The target is a PadR family transcriptional regulator from Oceanicaulis, or possibly one domain of it.

Target sequence: MTDSEAKLDRQMRKGLLGLAALSALAGSPQHGYALAQSLHAVFGASIPEGTLYPLLSGFEAEGWVGTEWDTSRPGPARKVYKITESGREALQRLGTRFAHLADAIQEGF

Starting minibinder sequence: MSKAEMEYWILGMAIEILDGAGLIKSPEAKEIARRLREIIASGDDSEEAREEAKRLRRRLLQIIDEELAA

Predicted complex (target, then binder):
């Protein structure tokens, strides 16, 4: 893999991580560890919570996710991320755009 | 990664994102997603499988576009 190929691969994965995270949260509210595990299945590699927090913070700033405290279990409350209606709308627009771009790119494969 | 493997990985990602977005709704769209997931999981890169995958992803996008336009 050339240096240019490695850079493009990293940029592609970084761009897709956000959509994948929103998609996972649309399926169910999740705390950070659970979300990292969901994303592991998609990317085939572990996603550290330290990589995920800036992404989730940006989503909160946009109003796309909210947080709640889960106190239904013994022990300390856990912060749970939940997609908002605004986040679902963004996911639909961005996801549809991604799917069409992917189809157009694959036209030459 | 081979061209076919790259293609199937991208397609799988798109299916999971569309499903998570709630855009795979009708019985036809759900069956298309099921069959596409089956083809991807098998790794079948025959001309027949790749042409079926192409036809199905195009049909899926058509269904979604029509539903969003409604």

All structures and changes in binding described here are computed predictions for each variant, not measurements.

The first mutant, E7D+I17G, altered the binder's first helix. Neither old residue had contacts that could be assigned, because the starting design could not be placed reliably on the target. The predicted effect on binding was a reduction, and the placement stayed uncertain. Aspartate and glycine both favor a helix less than the residues they replaced, which may have contributed.

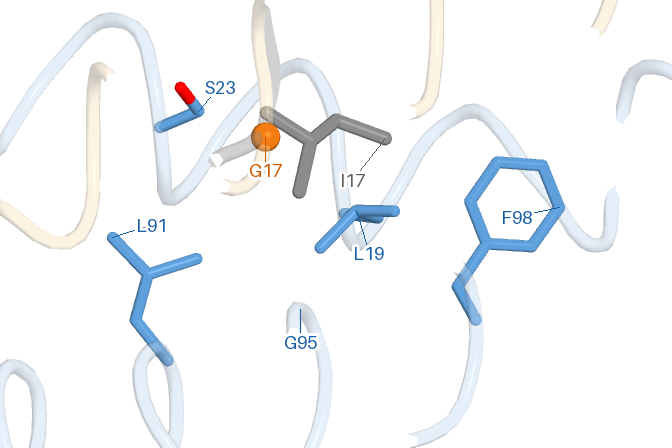
I17G near target L19, S23, L91, G95 and F98, with the old side chain gray, the new one orange and the target's residues blue. Throughout, dashed lines are the polar contacts of just the one model drawn; some don't hold up in repeat predictions, and the text doesn't count them.

D65G removed an acidic side chain, with no known target partner, from the binder's third helix. Grafting it onto the starting design loosened the predicted grip. No dependable binding mode emerged, so contacts offered no explanation, though glycine tends to make a helix more flexible.

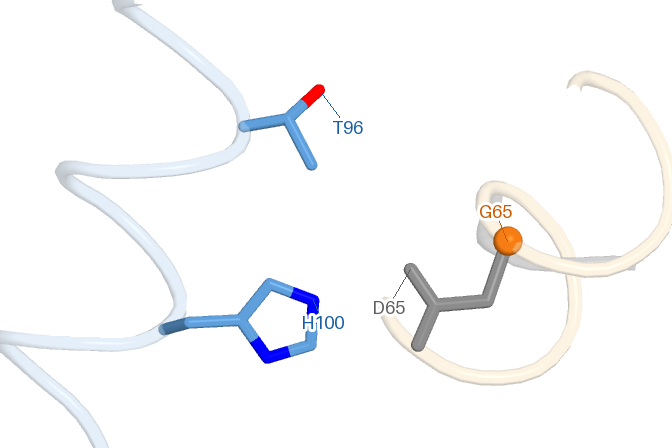
D65G near target T96 and H100.

R58D+L61K changed neighboring positions on the third helix, again without defined contacts. The computed verdict was detrimental, and the complex remained ill defined. One mutation reversed a charge and the other put a charge in place of a hydrophobic side chain, and either could have been responsible.

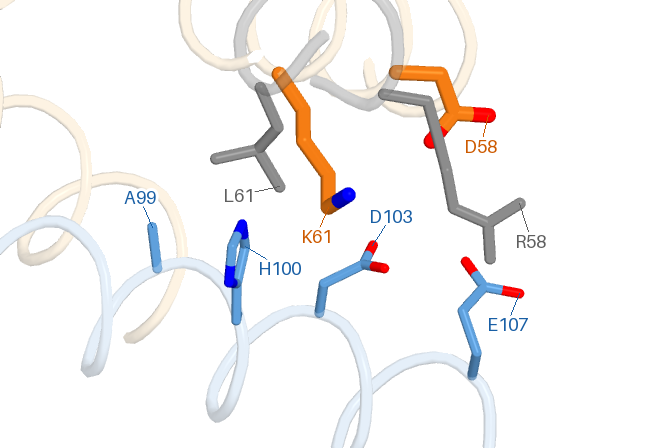
L61K and R58D near target A99, H100, D103 and E107.

W9D replaced a tryptophan in the first helix whose partners were likewise unknown. With this mutation the modelled interaction was undermined, and the binder still had no settled position. Trading a broad aromatic ring for a small charged group plausibly removed surface that could have been buried against the target.

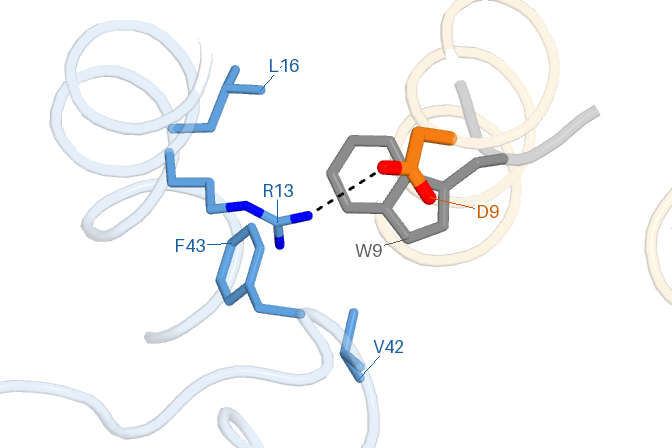
W9D near target R13, L16, V42 and F43.

K3N+L23Q changed a lysine near the binder's N terminus and a leucine in the loop after the first helix, neither with assignable contacts. Judged against the starting design, predicted binding fell. The mutant's orientation was also uncertain, leaving no structural basis for blaming either amide.

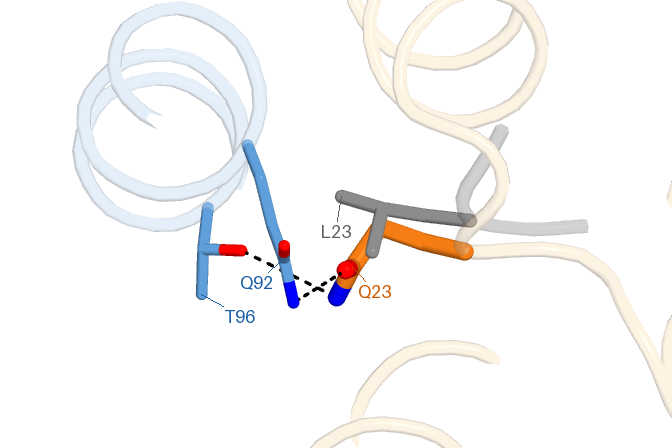
L23Q near target Q92 and T96.

I17Q+L23E made the side chains at binder positions 17 and 23 polar, where the old ones had no established partners. Adding the pair loosened the predicted grip, again without a trustworthy complex. Lost hydrophobic surface was a possible cause. The starting design remained the running best.

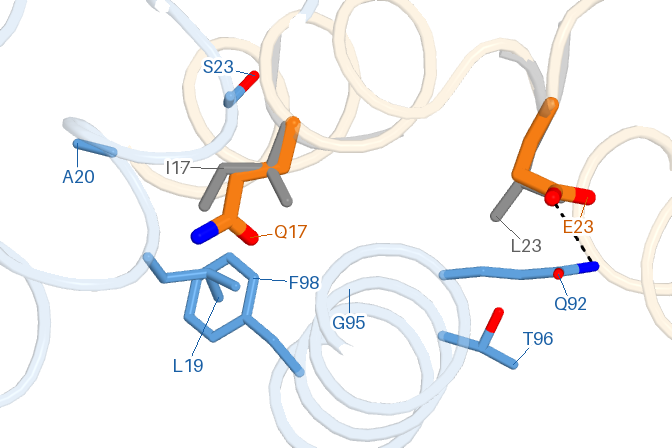
I17Q and L23E near target L19, A20, S23, Q92, G95, T96 and F98.

R57F exchanged an arginine of the third helix, also without defined contacts, for an aromatic residue. The computed verdict was beneficial, and the binder now took up a credible position, with F57 resting against target A99 and D103. Alanine's small side chain leaves room on a helix surface, and a flat, nonpolar ring probably covered that spot better than a flexible, charged arginine. R57F was carried forward into the running best.

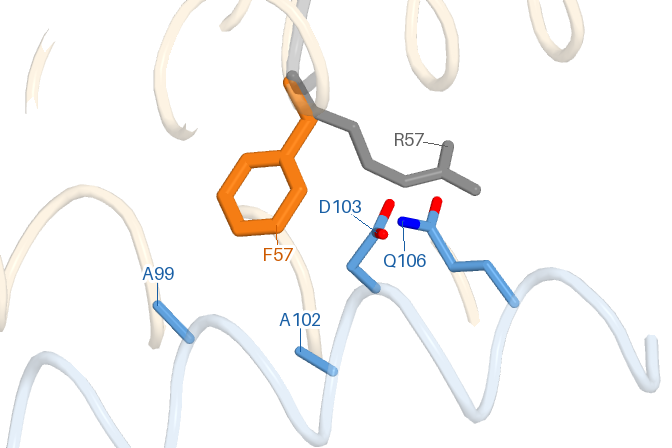
R57F near target A99, A102, D103 and Q106.

K3Y+L68H made changes near both ends of the binder. K3 had lain against target F109 and hydrogen bonded to its backbone, while L68 had only grazed target T96. The predicted interaction was essentially undisturbed. Y3 kept the contact with F109 without the hydrogen bond, H68 found no consistent partner, and binder A14 gained contact with target A99. These peripheral positions appeared tolerant, and neither mutation was kept.

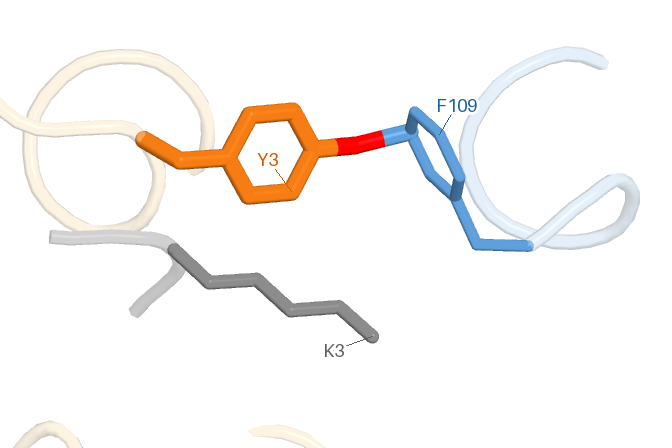
K3Y near target F109.

K54R swapped one basic residue for another in the third helix, where the lysine had leaned on target Q106. Its predicted effect on binding was neutral. R54 met the same glutamine, while binder A14 gained contact with target A99 and binder W9 lost contact with target M12. Either long side chain seemed able to fill this role, and the running best kept its lysine.

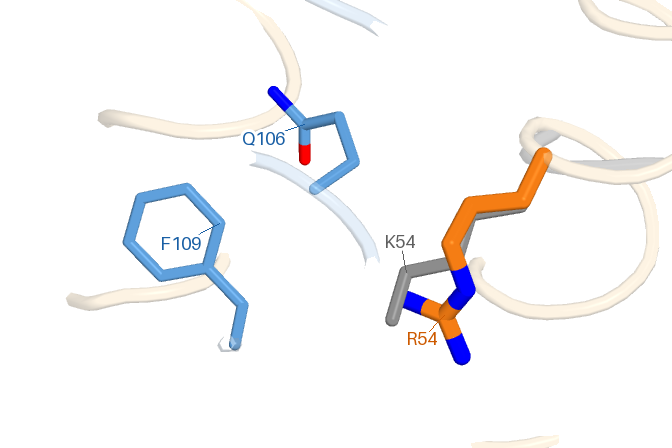
K54R near target Q106 and F109.

W9F shrank the aromatic residue in the first helix that had touched target M12, L16 and F43. Grafting it onto the running best left the predicted grip about the same. F9 still reached M12 and F43, though not L16. The smaller ring apparently covered enough of this hydrophobic patch, but it offered no advantage and W9 stayed.

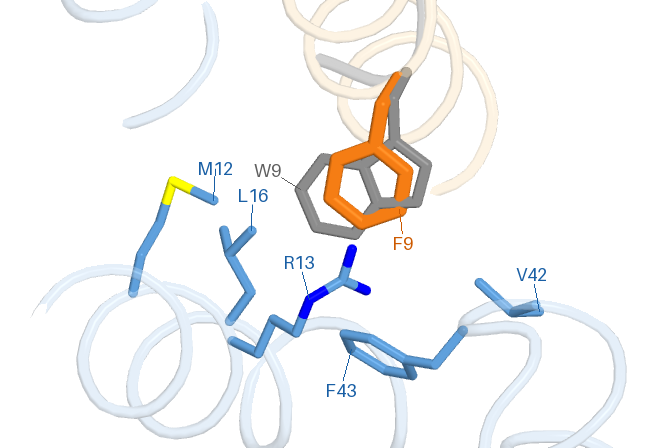
W9F near target M12, R13, L16, V42 and F43.

R58Y replaced a third-helix arginine that had lain against target D103 and formed salt bridges with D103 and E107. The computed verdict was detrimental, and the binder could no longer be placed with confidence. A bulky, uncharged ring was probably a poor partner for these acidic residues, even though an aromatic residue had helped at neighboring binder position 57.

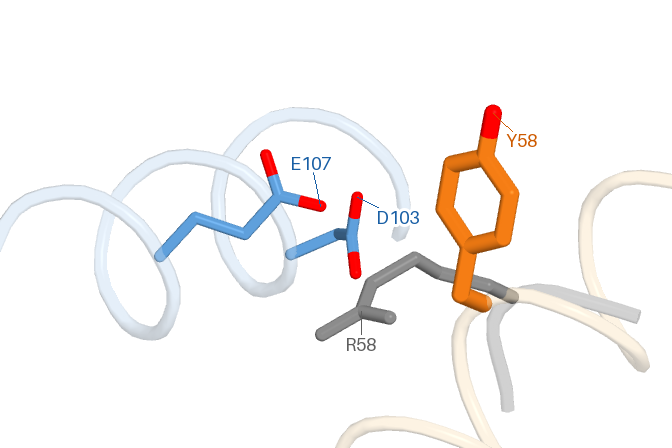
R58Y near target D103 and E107.

E16F changed a first-helix glutamate whose only contact had been a hydrogen bond from its backbone to target S23. Due to this mutation, the predicted interaction was greatly reinforced. F16 kept that bond and laid its ring across target A20, S23, A24 and V42. Binder G20 also gained a backbone hydrogen bond to S23, while binder W9 lost contact with target M12. The likely reason for the gain was that these small and mostly nonpolar target residues formed a shallow bed, which suited a phenyl ring far better than a carboxylate. E16F joined R57F in the running best.

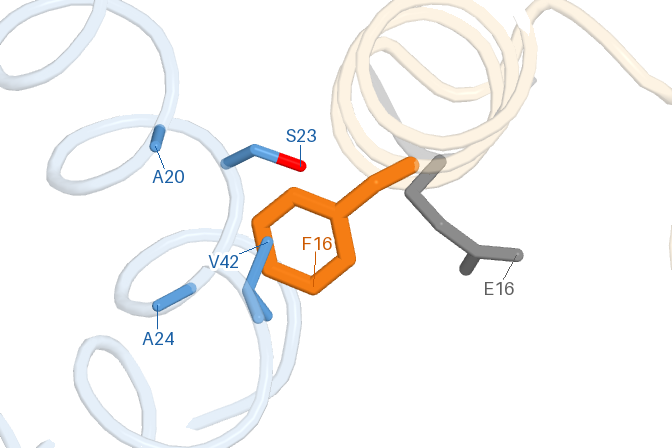
E16F near target A20, S23, A24 and V42.

K54P+R58N altered the third-helix lysine that had touched target Q106 and the arginine that had paired with target D103 and E107. Judged against the running best, the predicted effect was neutral. P54 only brushed D103 and Q106, and N58 hydrogen bonded to D103. The salt bridges were therefore dispensable in this setting, perhaps because a compact polar side chain could still engage the aspartate. The pair was not retained.

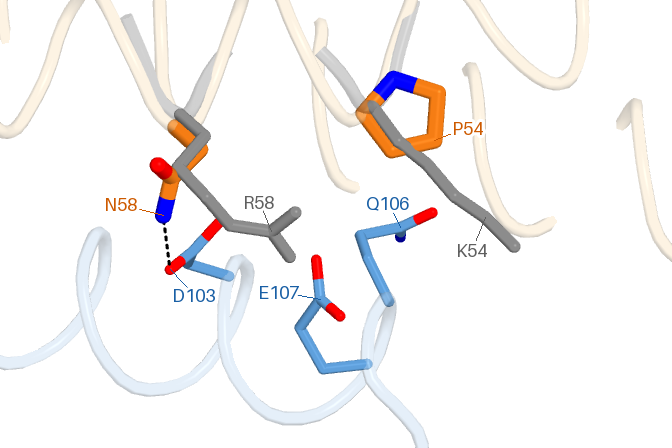
R58N and K54P near target D103, Q106 and E107.

K54A+L61H shortened the same lysine beside target Q106 and replaced a third-helix leucine that had nestled against target A99, H100 and D103. Together they sharply loosened the predicted grip. A54 made no lasting contact, H61 touched A99 and H100 but not D103, and binder D65 lost its hydrogen bond to H100. Since position 54 had tolerated other residues, the more polar, rigid histidine was the stronger suspect, although this mutant did not isolate it.

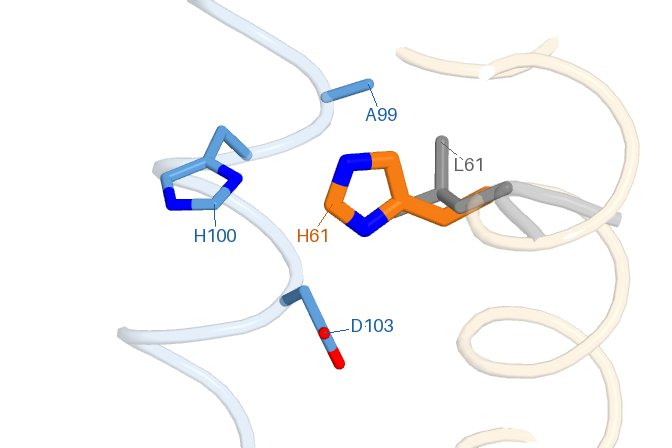
L61H near target A99, H100 and D103.

I10Y+M13W enlarged two residues in the first helix. I10 had touched target A102, and M13 had fitted against target V42, F43 and F98. The computed verdict was strongly detrimental. Y10 left A102 for target M12 and F98, while W13 kept the methionine's partners and added target L16 and A20. Wider contact thus did not mean a better fit. One or both rings may have crowded a region that the slimmer side chains already filled.

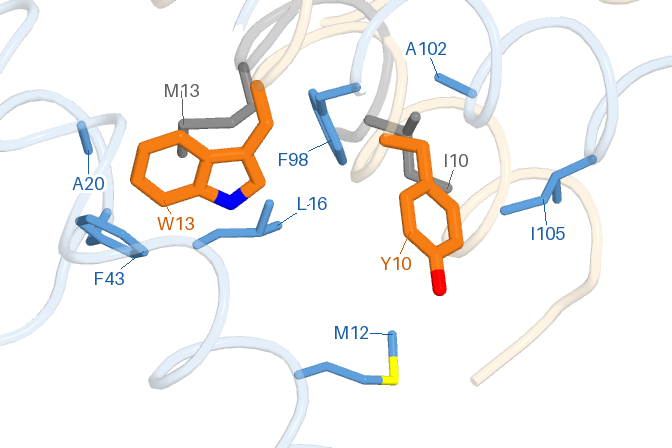
M13W and I10Y near target M12, L16, A20, F43, F98, A102 and I105.

F16M put a flexible side chain in place of the binder ring that had covered target A20, S23, A24 and V42. With it, the modelled interaction was weakened. M16 kept A20, V42 and the backbone hydrogen bond to S23, but no longer lay against S23 or A24, and binder G20 lost its bond to S23. New contacts from binder M13 to target L16 and binder A21 to target Q92 did not compensate. This patch seemed to favor a broad, flat side chain over one that was merely hydrophobic, and F16 stayed.

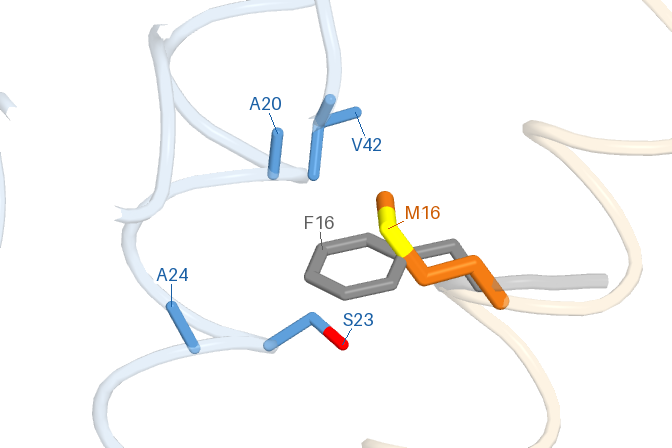
F16M near target A20, S23, A24 and V42.

I17Y+L61I changed a hydrophobic residue on each of the binder's contacting helices. I17 had sat against target L19, G95 and F98, and L61 against target A99, H100 and D103. The predicted effect on binding was a large reduction. Y17 lost G95, kept L19 and F98, reached target A20 and hydrogen bonded to the backbone of target L16. I61 retained the leucine's partners, and binder A14 and A21 gained contact with target A99 and Q92, respectively. Tyrosine may have been too large for the space beside G95, or isoleucine's branching near the backbone may have spoiled the fit at 61. The two effects could not be separated.

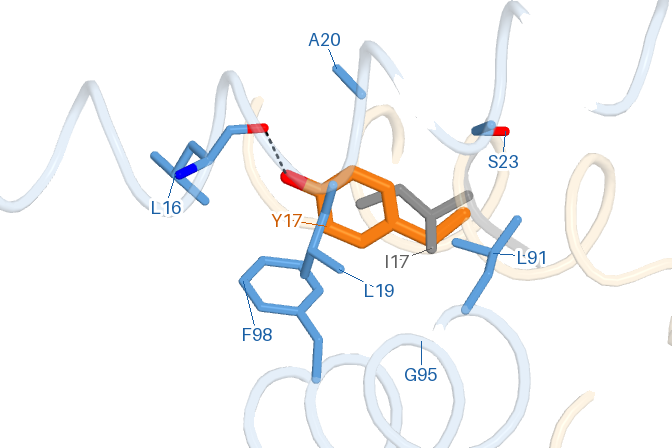
I17Y near target L16, L19, A20, S23, L91, G95 and F98.

L61Y changed only the binder leucine that had lain against target A99, H100 and D103. Grafting it onto the running best greatly loosened the predicted grip. Y61 kept those partners and hydrogen bonded to H100, but binder D65 lost its own bond to H100 and binder L11 lost contact with target Q106. Meanwhile, binder K54 gained hydrogen bonds with target Q106 and F109, and binder R58 settled against target E107. These scattered changes suggested that the larger ring had shifted the binder's seating, at a cost that the added hydrogen bonds did not repay.

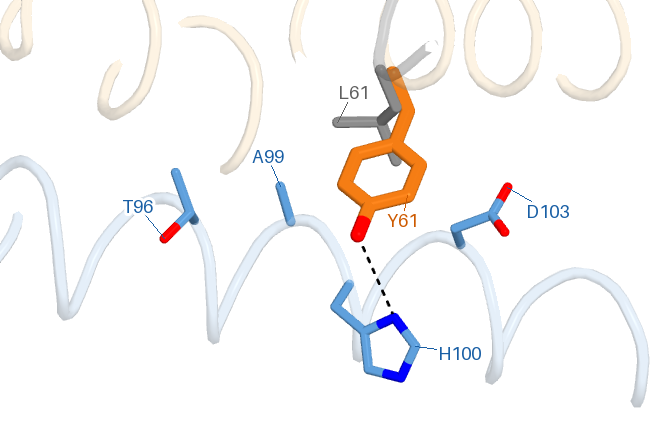
L61Y near target T96, A99, H100 and D103.

I17L+K54R made conservative changes to the binder isoleucine against target L19, G95 and F98 and the lysine against target Q106. The computed verdict was beneficial. Both new residues kept their predecessors' partners. Binder A14 gained contact with target A99 and binder A21 with target Q92, while binder G20 lost its hydrogen bond to target S23. Those added contacts had also appeared in poorer mutants, so they did not explain the gain. K54R alone had been neutral before E16F was present, which hinted that leucine's shape or greater helix preference mattered, but I17L was never tried alone. Both mutations were kept.

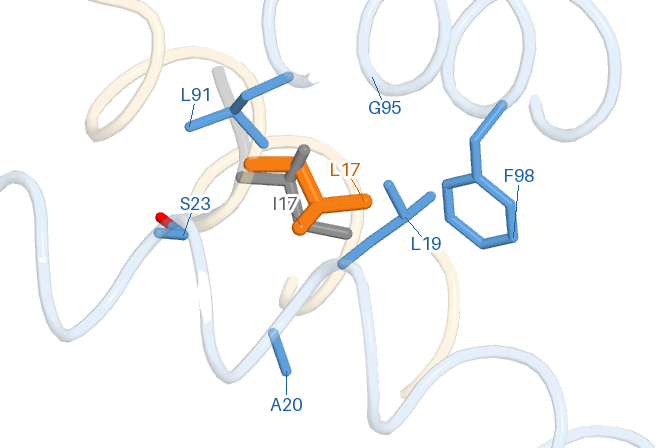
I17L near target L19, A20, S23, L91, G95 and F98.

The best design overall carried E16F+I17L+K54R+R57F. It had a confidently modelled interface and was predicted to bind far better than the starting design.

Final sequence: MSKAEMEYWILGMAIFLLDGAGLIKSPEAKEIARRLREIIASGDDSEEAREEARRLFRRLLQIIDEELAA

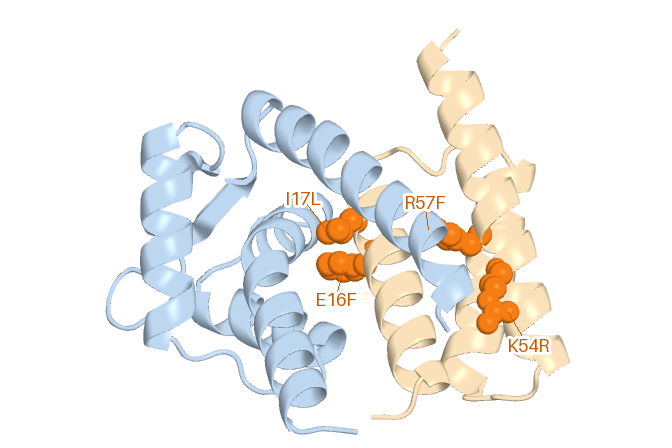
The whole final complex, with the target pale blue, the binder pale orange and the side chains that differ from the start as orange spheres.

For this target, the predictions favored hydrophobic side chains of well-matched size along the binder's first and third helices. The clearest preferences were for phenylalanine at binder position 16, over target A20, S23, A24 and V42, and at position 57, over target A99, A102 and D103. Both rings covered surfaces rich in small residues. Leucine was favored at binder position 61, against target A99, H100 and D103, and the best design also had leucine at 17, against target L19, G95 and F98. Along the first helix, an aromatic residue at 9 met target F43, I10 met target A102 and F109, and M13 met target V42, F43 and F98.

Around this core, the predictions favored a polar partner for target D103 at binder position 58, either arginine or, in the one pairing tried, asparagine. They also supported keeping binder D65, which hydrogen bonded to target H100. Binder positions 3, 54 and 68 appeared more forgiving.

The predictions argued against tyrosine at binder position 58 or 61, glutamate or methionine at 16, aspartate at 9 and glycine at 65. Larger rings at 10, 13 and 17, and polar residues at 17, 23 and 61, also fared poorly, although only in combination with other mutations. Overall, they favored adding a ring where a shallow target surface lay uncovered, and preserving side-chain size where the fit already looked snug.